The target is a minimal nucleotidyltransferase family protein from the TACK group: MGDPLSYLRNYRAVAELVKEVARRYDPEARVYVFGSAVRGDYTATSDIDILVVTNAVERKYDIMTEVYRRTEAPVEVHVATPQQFQRWYRRFIPPNELAEV

The starting binder was a nanobody: QVQLVESGGALVQPGGSLRLSCAASGFSVSNLQARWYRQAPGKEREWVAGMNSKGTFTSYEDSVKGRFTISRDDARNTVYLQMNSLKPEDTAVYYCNVWFGERYWGQGTQVTVSS

A model of the two together, with the target as the first chain:
């Protein structure tokens, strides 16, 4: 438990937890990680940016709350529809900085 | 050097209110995640409330939702927990923590709700 950056090094494990939570509400939810965790340029204050792509956007609070309950990792959870994902995330995040879990 | 100090815990009657403070020194709480936990005698520490780094999302354990509010005052470098409609089952030591490369914890403040 003592490694201050272990969550950022192991961001995929944190994202798998988020996917497990999201799929309780939408079995087809897709989950991505982006930002400094993926680029590898994170610092002590960095969050793990995790994107949940789902049409069940009305369940956003439930998903985000359950994630906070289940992990102490510094997650920043984003929720988008597939249309929002294509319009914004896929257009503006380089493919090598957006990793599907 | 880096320190969190909780305060504001007291003995209150059921239905009362308290505001807990978590003052940080040696670093800024601005744009950091913050959380409150509590631990009742003989029980494991449980999550109570959380706030994301930007302060745009807050969430609460079901038993306190609607009664407790987490907030952050960047100018005072302090995280708060406003506790309303207190019940005997809210009796516990309350801990704040923030993420700054790791989870920093305070020493806790005792809240006792009793007639």
């Amino acid at each position: 438990m003592g490694d201050p950056l272990s969550y950022l090094r192991n961001y995929r494990a944190v994202a798998e937890l988020v996917k497990e939570v999201a799929r309780r509400y939408d079995p087809e939810a897709r989950v991505y990680v982006f930002g400094s965790a993926v680029r590898g340029d994170y610092t002590a204050t960095s969050d793990i940016d995790i994107l949940v792509v789902t049409n069940a956007v009305e369940r956003k609070y439930d998903i985000m709350t359950e994630v906070y309950r289940r992990t102490e990792a510094p997650v920043e959870v984003h929720v988008a529809t597939p249309q929002q994902f294509q319009r914004w995330y896929r257009r503006f995040i380089p493919p090598n900085e957006l990793a599907e879990v | 050097q880096v320190q969190l100090v909780e305060s504001g815990g007291a003995l209150v009657q059921p239905g009362g209110s308290l505001r807990l403070s978590c003052a940080a020194s040696g670093f800024s709480v601005s744009n950091l995640q913050a959380r409150w936990y509590r631990q009742a005698p003989g029980k494991e520490r449980e999550w109570v409330a959380g706030m994301n780094s930007k302060g745009t999302f807050t969430s609460y354990e079901d038993s306190v939702k609607g009664r407790f509010t987490i907030s952050r005052d960047d100018a005072r470098n302090t995280v708060y927990l406003q506790m309303n409609s207190l019940k005997p089952e809210d009796t516990a030591v309350y801990y704040c923590n923030v993420w700054f490369g790791e989870r920093y914890w305070g020493q806790g403040t005792q809240v006792t709700v009793s007639s």

The site spanned a helical face (target Tyr61 to Arg69), the following loop and strand (Thr71 to Glu76), a loop from Ala44 to Asp47, and the N-terminal region. The binder's CDR2 and framework covered the helix, while CDR1 and CDR3 reached the loops. All structures and binding outcomes here were predicted by computation, not measured. Numbering is sequential along each chain, not an antibody scheme. Swapped residues belong to the binder, and their contact partners to the target.

The first variant changed Asn52 to Arg, Phe100 to His and Arg103 to Tyr. Asn52 had hydrogen-bonded to Tyr68 and Glu76, Phe100 had rested on Thr45, and Arg103 had bonded to the Glu72 backbone. Predicted affinity fell sharply from the start. No reliable pose emerged, so contacts could not explain the loss.

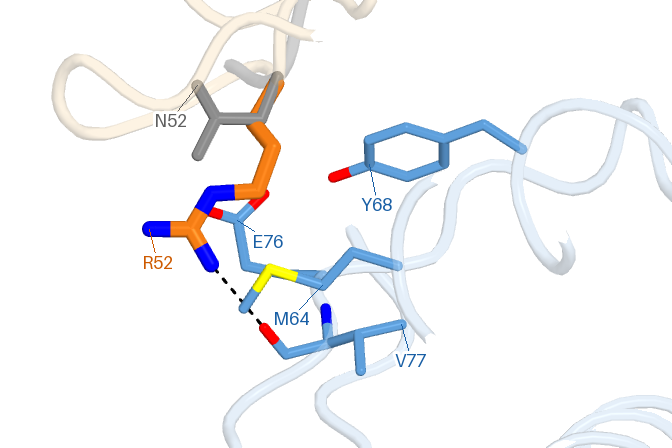
Asn52 to Arg near target Tyr68 and Glu76, with the old side chain gray, the new one orange and target residues blue. Only one of the repeated predictions is pictured each time, with dashes for its possible hydrogen bonds; a bond that most other predictions lack is treated as absent in the text.

Next came Lys54 to Arg in CDR2, with Phe100 to Tyr and Glu102 to Arg in CDR3. Lys54 had lacked a steady partner, while Phe100 had touched Thr45 and Glu102 had touched Pro4. Predicted affinity rose, making this the best design so far. Arg54 formed a salt bridge with Glu76, Tyr100 covered both Ala44 and Thr45, and Arg102 stayed on Pro4. The charge pair and broader packing may both have helped.

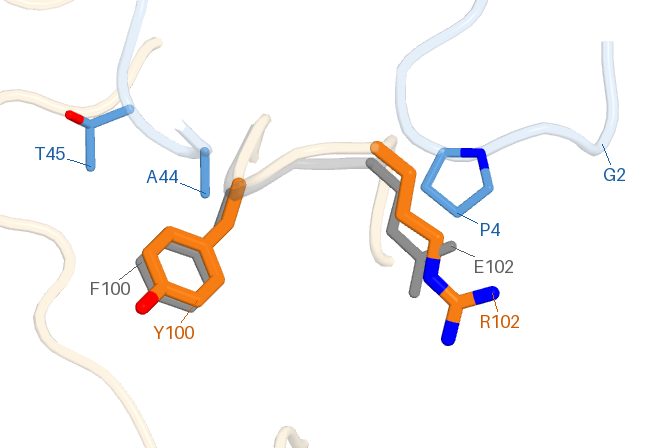
Phe100 to Tyr and Glu102 to Arg, with target Pro4, Ala44 and Thr45.

On that background, Ser53 went to His, Ser59 to Trp and Tyr100 to Trp. Ser53 had hydrogen-bonded to Asp47, Ser59 had touched Thr65, and Tyr100 had covered Ala44 and Thr45. Predicted affinity decreased. His53 bonded to Glu76 instead and Trp59 reached Tyr68, but Trp100 lost Ala44. Binder Arg35, Trp47 and Asn52 also lost contacts with Tyr68, suggesting that the added bulk displaced them.

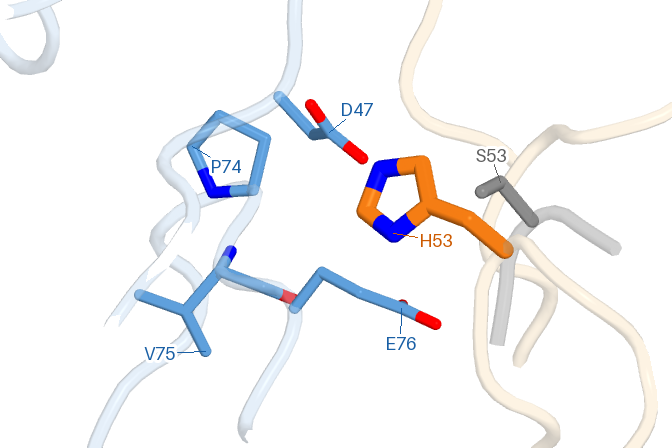
Ser53 to His, with target Asp47, Pro74 and Glu76.

Phe57 to Met replaced a CDR2 ring that lay against Tyr61, Met64 and Tyr68. The swap was predicted to diminish binding. Met57 reached Lys60 but left Tyr68, and binder Asn52 lost its backbone bond to that tyrosine. A flat ring probably suited this aromatic patch better than a flexible chain.

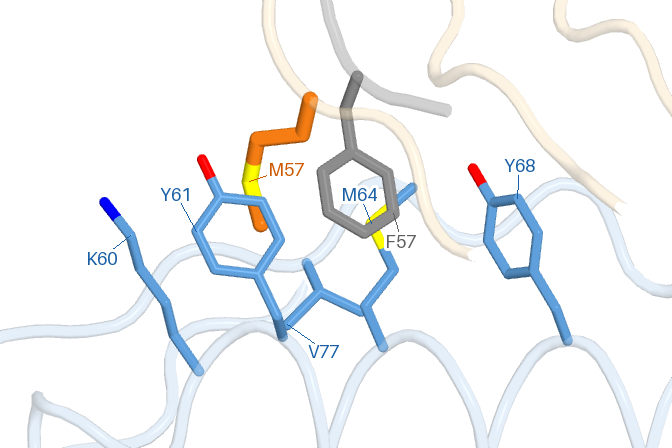
Phe57 to Met, with target Lys60, Tyr61, Met64 and Tyr68.

In CDR3, Trp99 to Tyr altered a residue packed against Tyr7 and Pro74. Predicted affinity increased, and the swap was kept. Tyr99 retained only Pro74, but binder Gly101 gained a backbone hydrogen bond with Leu5. The smaller ring may have let the loop settle closer to the target.

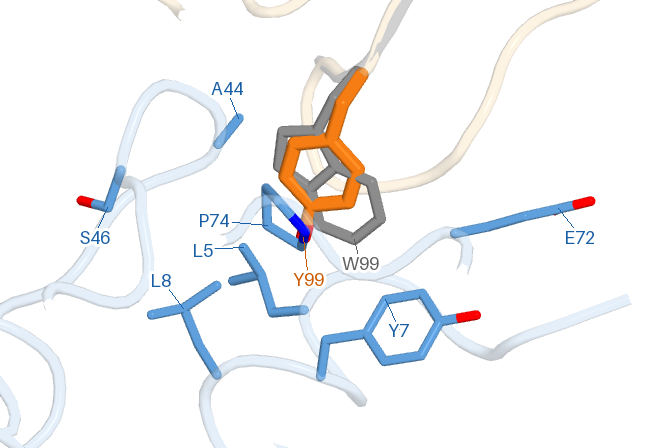
Trp99 to Tyr, with target Leu5, Tyr7 and Pro74.

Another variant combined Arg35 to Ser, Thr58 to Glu and Tyr100 to His. In CDR1, Arg35 had packed against Tyr68 and Glu72 and bonded to the backbones of Tyr68, Thr71 and Ala73. Thr58 had grazed Tyr61, and Tyr100 had covered Ala44 and Thr45. Predicted affinity fell steeply. Ser35 made no steady contact, Glu58 remained marginal and His100 kept only Ala44. Lost packing at 35 and 100 was a plausible cause.

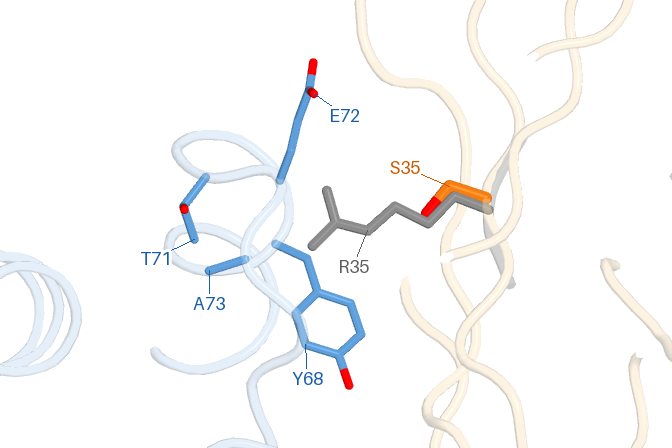
Arg35 to Ser, with target Tyr68, Thr71, Glu72 and Ala73.

Arg35 to Tyr was then tried with Arg102 to Phe and Arg103 to Leu. Arg35 had held Tyr68 and the following loop, Arg102 had brushed Gly2, and Arg103 had gripped Glu72. There was a large decrease in predicted affinity. Without a dependable pose the cause stayed unclear, though replacing so much positive charge with hydrophobic groups may have mattered.

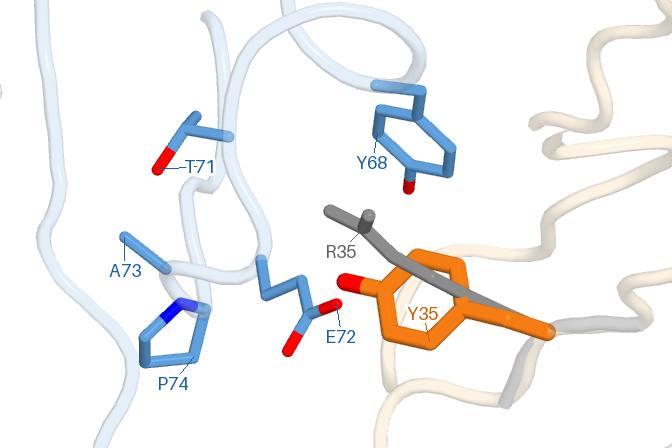
Arg35 to Tyr, laid onto the earlier design's pose, with target Tyr68 and Thr71 to Pro74.

The next swaps were Ser59 to Asn, Tyr100 to Trp and Arg102 to Phe. Ser59 had sat against Tyr61 and Thr65, Tyr100 against Ala44 and Thr45, and Arg102 loosely by Gly2. Together they were predicted to diminish binding greatly. Asn59 added a hydrogen bond to Thr65, but both new rings hardly reached the target, and binder Arg35, Asn52 and Gly101 lost hydrogen bonds. Those losses apparently outweighed the new polar contacts.

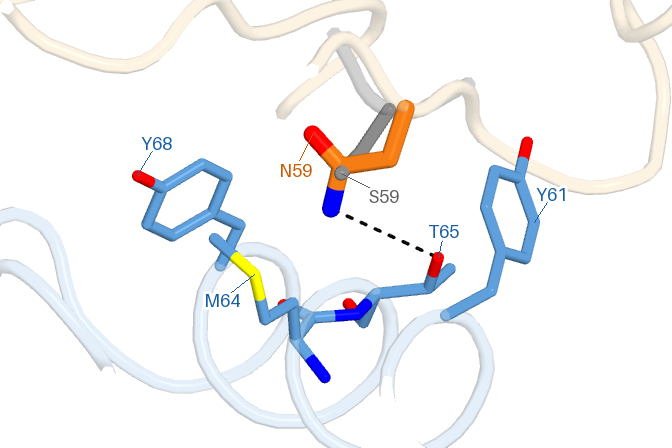
Ser59 to Asn, with target Tyr61, Thr65 and Tyr68.

Leu32 to Tyr, Arg35 to Ser, Tyr99 to Phe and Tyr100 to Arg came together. Leu32 and Tyr100 had shared Thr45, Arg35 had held Tyr68 and the following loop, and Tyr99 had rested on Pro74. Predicted affinity fell far below that of the best design so far. The binder could not be placed with confidence, and no single swap could be blamed.

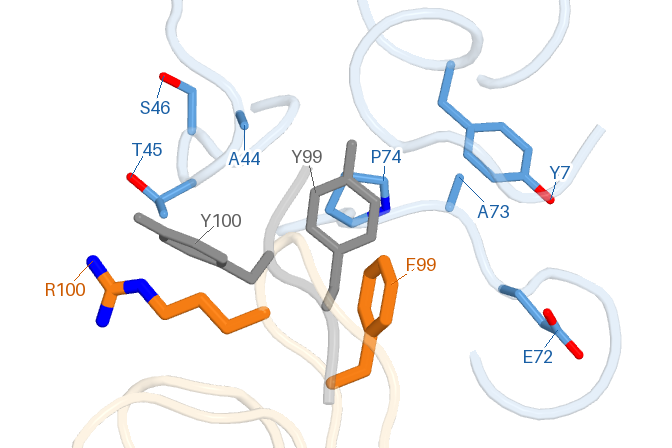
Tyr99 to Phe and Tyr100 to Arg, with target Ala44, Thr45 and Pro74.

Another variant carried Leu32 to Ile, Gln33 to Glu and Ser59 to Arg. Leu32 had touched Thr45, Gln33 had met Tyr68 and bonded to the Val75 backbone, and Ser59 had touched Tyr61 and Thr65. Predicted affinity decreased sharply. Ile32 kept Thr45, but Glu33 made only glancing contacts, Arg59 shifted from Thr65 to Met64 and Tyr68, and binder Tyr60 lost its backbone bond to Tyr61. Glutamate lacks glutamine's side-chain hydrogen-bond donor, which may explain part of the loss.

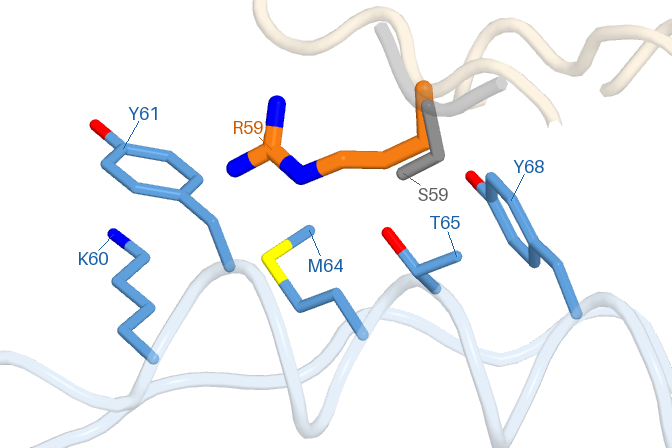
Ser59 to Arg, with target Tyr61, Met64, Thr65 and Tyr68.

Tyr100 to Met, made alone, replaced the ring lying over Ala44 and Thr45. Predicted affinity fell. Methionine only skimmed both residues, suggesting that this loop was better matched by tyrosine's broad, flat face.

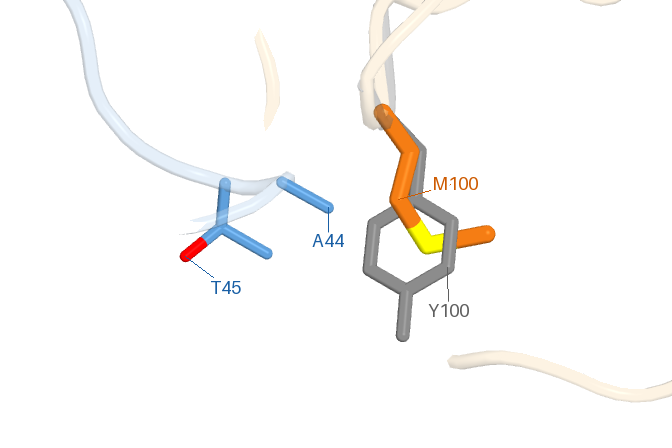
Tyr100 to Met, with target Ala44 and Thr45.

Leu32 to Phe changed the CDR1 residue resting on Thr45, and was predicted to diminish binding. Phe32 found no steady partner, perhaps because a rigid ring could not fit where the branched chain had.

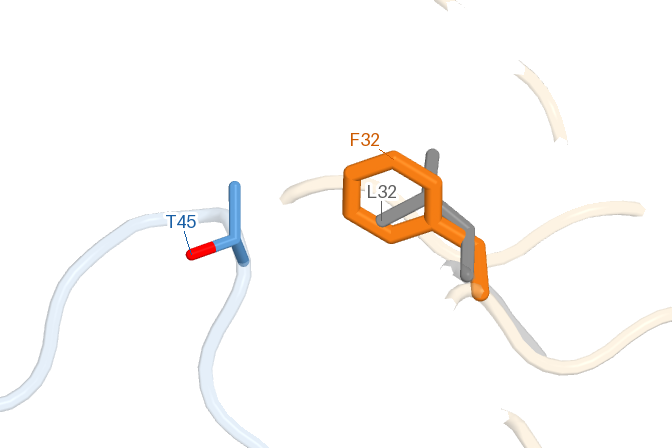
Leu32 to Phe, with target Thr45.

Ser28 to Thr was combined with two reversions, Arg54 to Lys and Tyr99 to Trp. Ser28 had made no steady contact, Arg54 had paired with Glu76, and Tyr99 had touched Pro74. Predicted affinity decreased. Thr28 stayed unengaged and Trp99 regained Tyr7, but Lys54 did not keep the salt bridge. Arginine's longer reach may have mattered, although the return to tryptophan could also account for the result.

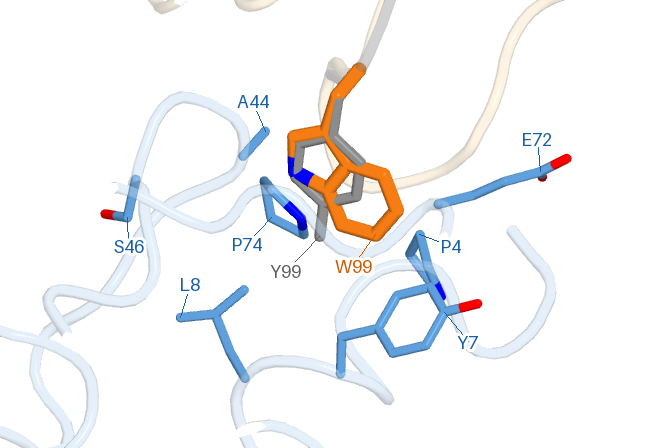
Tyr99 to Trp, with target Tyr7, Leu8 and Pro74.

Leu32 to Arg put a charge in place of the side chain packed against Thr45. Predicted affinity fell steeply. Arg32 only grazed Thr45, while binder Arg35 lost its bond to Ala73 and Gly101 its bond to Leu5. The long polar chain probably sacrificed local packing and unsettled the neighboring loops.

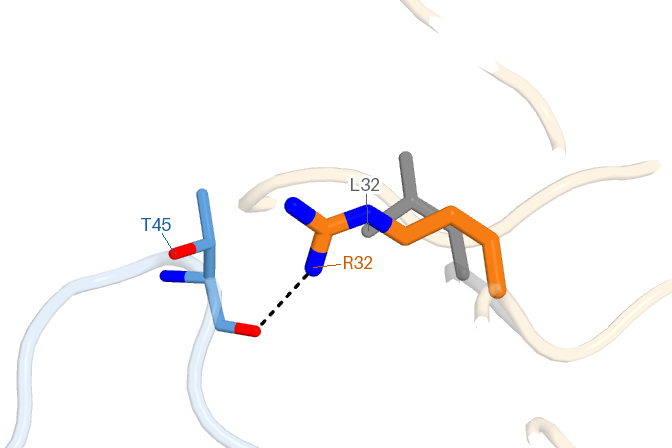
Leu32 to Arg, with target Thr45.

The next variant joined Ser28 to Thr, Ala34 to Ser, Arg35 to His and Arg103 to Asn. Ser28 and Ala34 had lacked steady contacts, Arg35 had held Tyr68 and the following loop, and Arg103 had gripped Glu72. The set was predicted to boost binding and was carried forward. His35 gave up arginine's hydrogen bonds but still packed against Tyr68, and Asn103 kept the bond to the Glu72 backbone. Thr28 and Ser34 remained unengaged. Binder Gln33 gained packing on Pro74 and Tyr99 on Leu8, so the shorter side chains at 35 and 103 may have allowed a closer fit, though no swap was isolated.

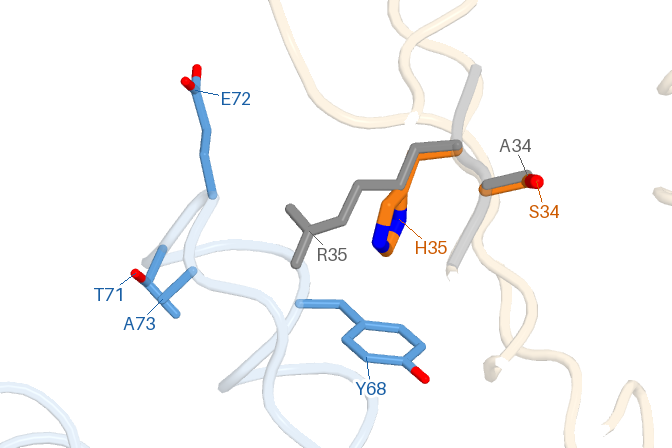
Arg35 to His and Ala34 to Ser, with target Tyr68, Thr71, Glu72 and Ala73.

From there, Gly50 went to Ala, Tyr99 to Lys, Tyr100 to Glu and Arg102 to Ile. Gly50 had brushed Tyr68, while Tyr99 had packed against Leu8 and Pro74, Tyr100 against Ala44 and Thr45, and Arg102 against Met1 and Pro4. Predicted affinity decreased greatly. Ala50 met Tyr68, but Lys99 turned to Glu72, Glu100 kept only Thr45 and Ile102 only Pro4. Binder Leu32 also left Thr45, and Gly101 lost Leu5. Trading both rings for charged chains likely loosened CDR3 from its largely nonpolar seat.

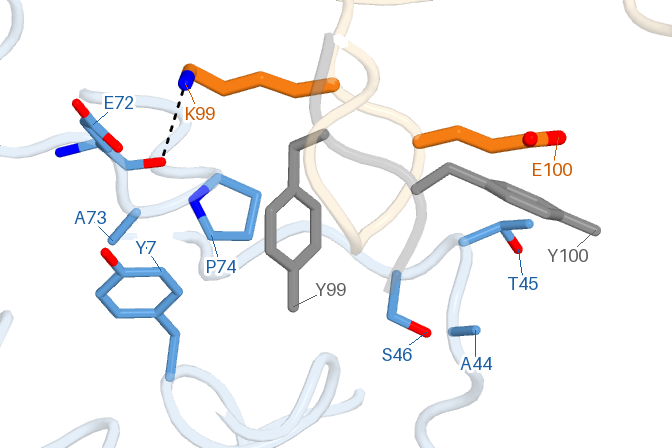
Tyr99 to Lys and Tyr100 to Glu, with target Ala44, Thr45, Glu72 and Pro74.

The best design overall carried Thr28, Ser34, His35, Arg54, Tyr99, Tyr100, Arg102 and Asn103, and its predicted affinity was far above the start, with a confidently modelled interface: QVQLVESGGALVQPGGSLRLSCAASGFTVSNLQSHWYRQAPGKEREWVAGMNSRGTFTSYEDSVKGRFTISRDDARNTVYLQMNSLKPEDTAVYYCNVYYGRNYWGQGTQVTVSS

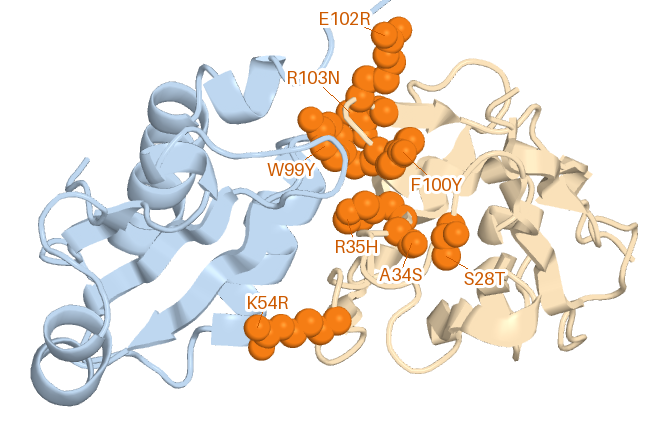
The final complex, with the target pale blue, the binder pale orange and side chains that differ from the start as orange spheres.

The predictions favored a binder with tyrosine at 99, against target Leu8 and Pro74, and at 100, over Ala44 and Thr45, followed by Gly101 bonding through its backbone to Leu5 and Ala44. Leucine at 32 suited Thr45. On the helix, they favored phenylalanine at 57 and a small serine at 59, supported by framework Trp47 and by Glu61 paired with target Arg69. Position 35 accepted arginine or histidine packed against Tyr68. Polar contacts ran from binder Gln33 to Val75, Asn52 to Glu76, Ser53 to Asp47 and Asn103 to Glu72. Arg54 belonged to the favored designs, though its salt bridge was not evident in the final one. Single swaps argued against phenylalanine or arginine at 32, methionine at 57 or 100, and tryptophan at 99. Combined swaps argued, less certainly, against serine at 35, bulk at 59 and charge at 33, 99 or 100.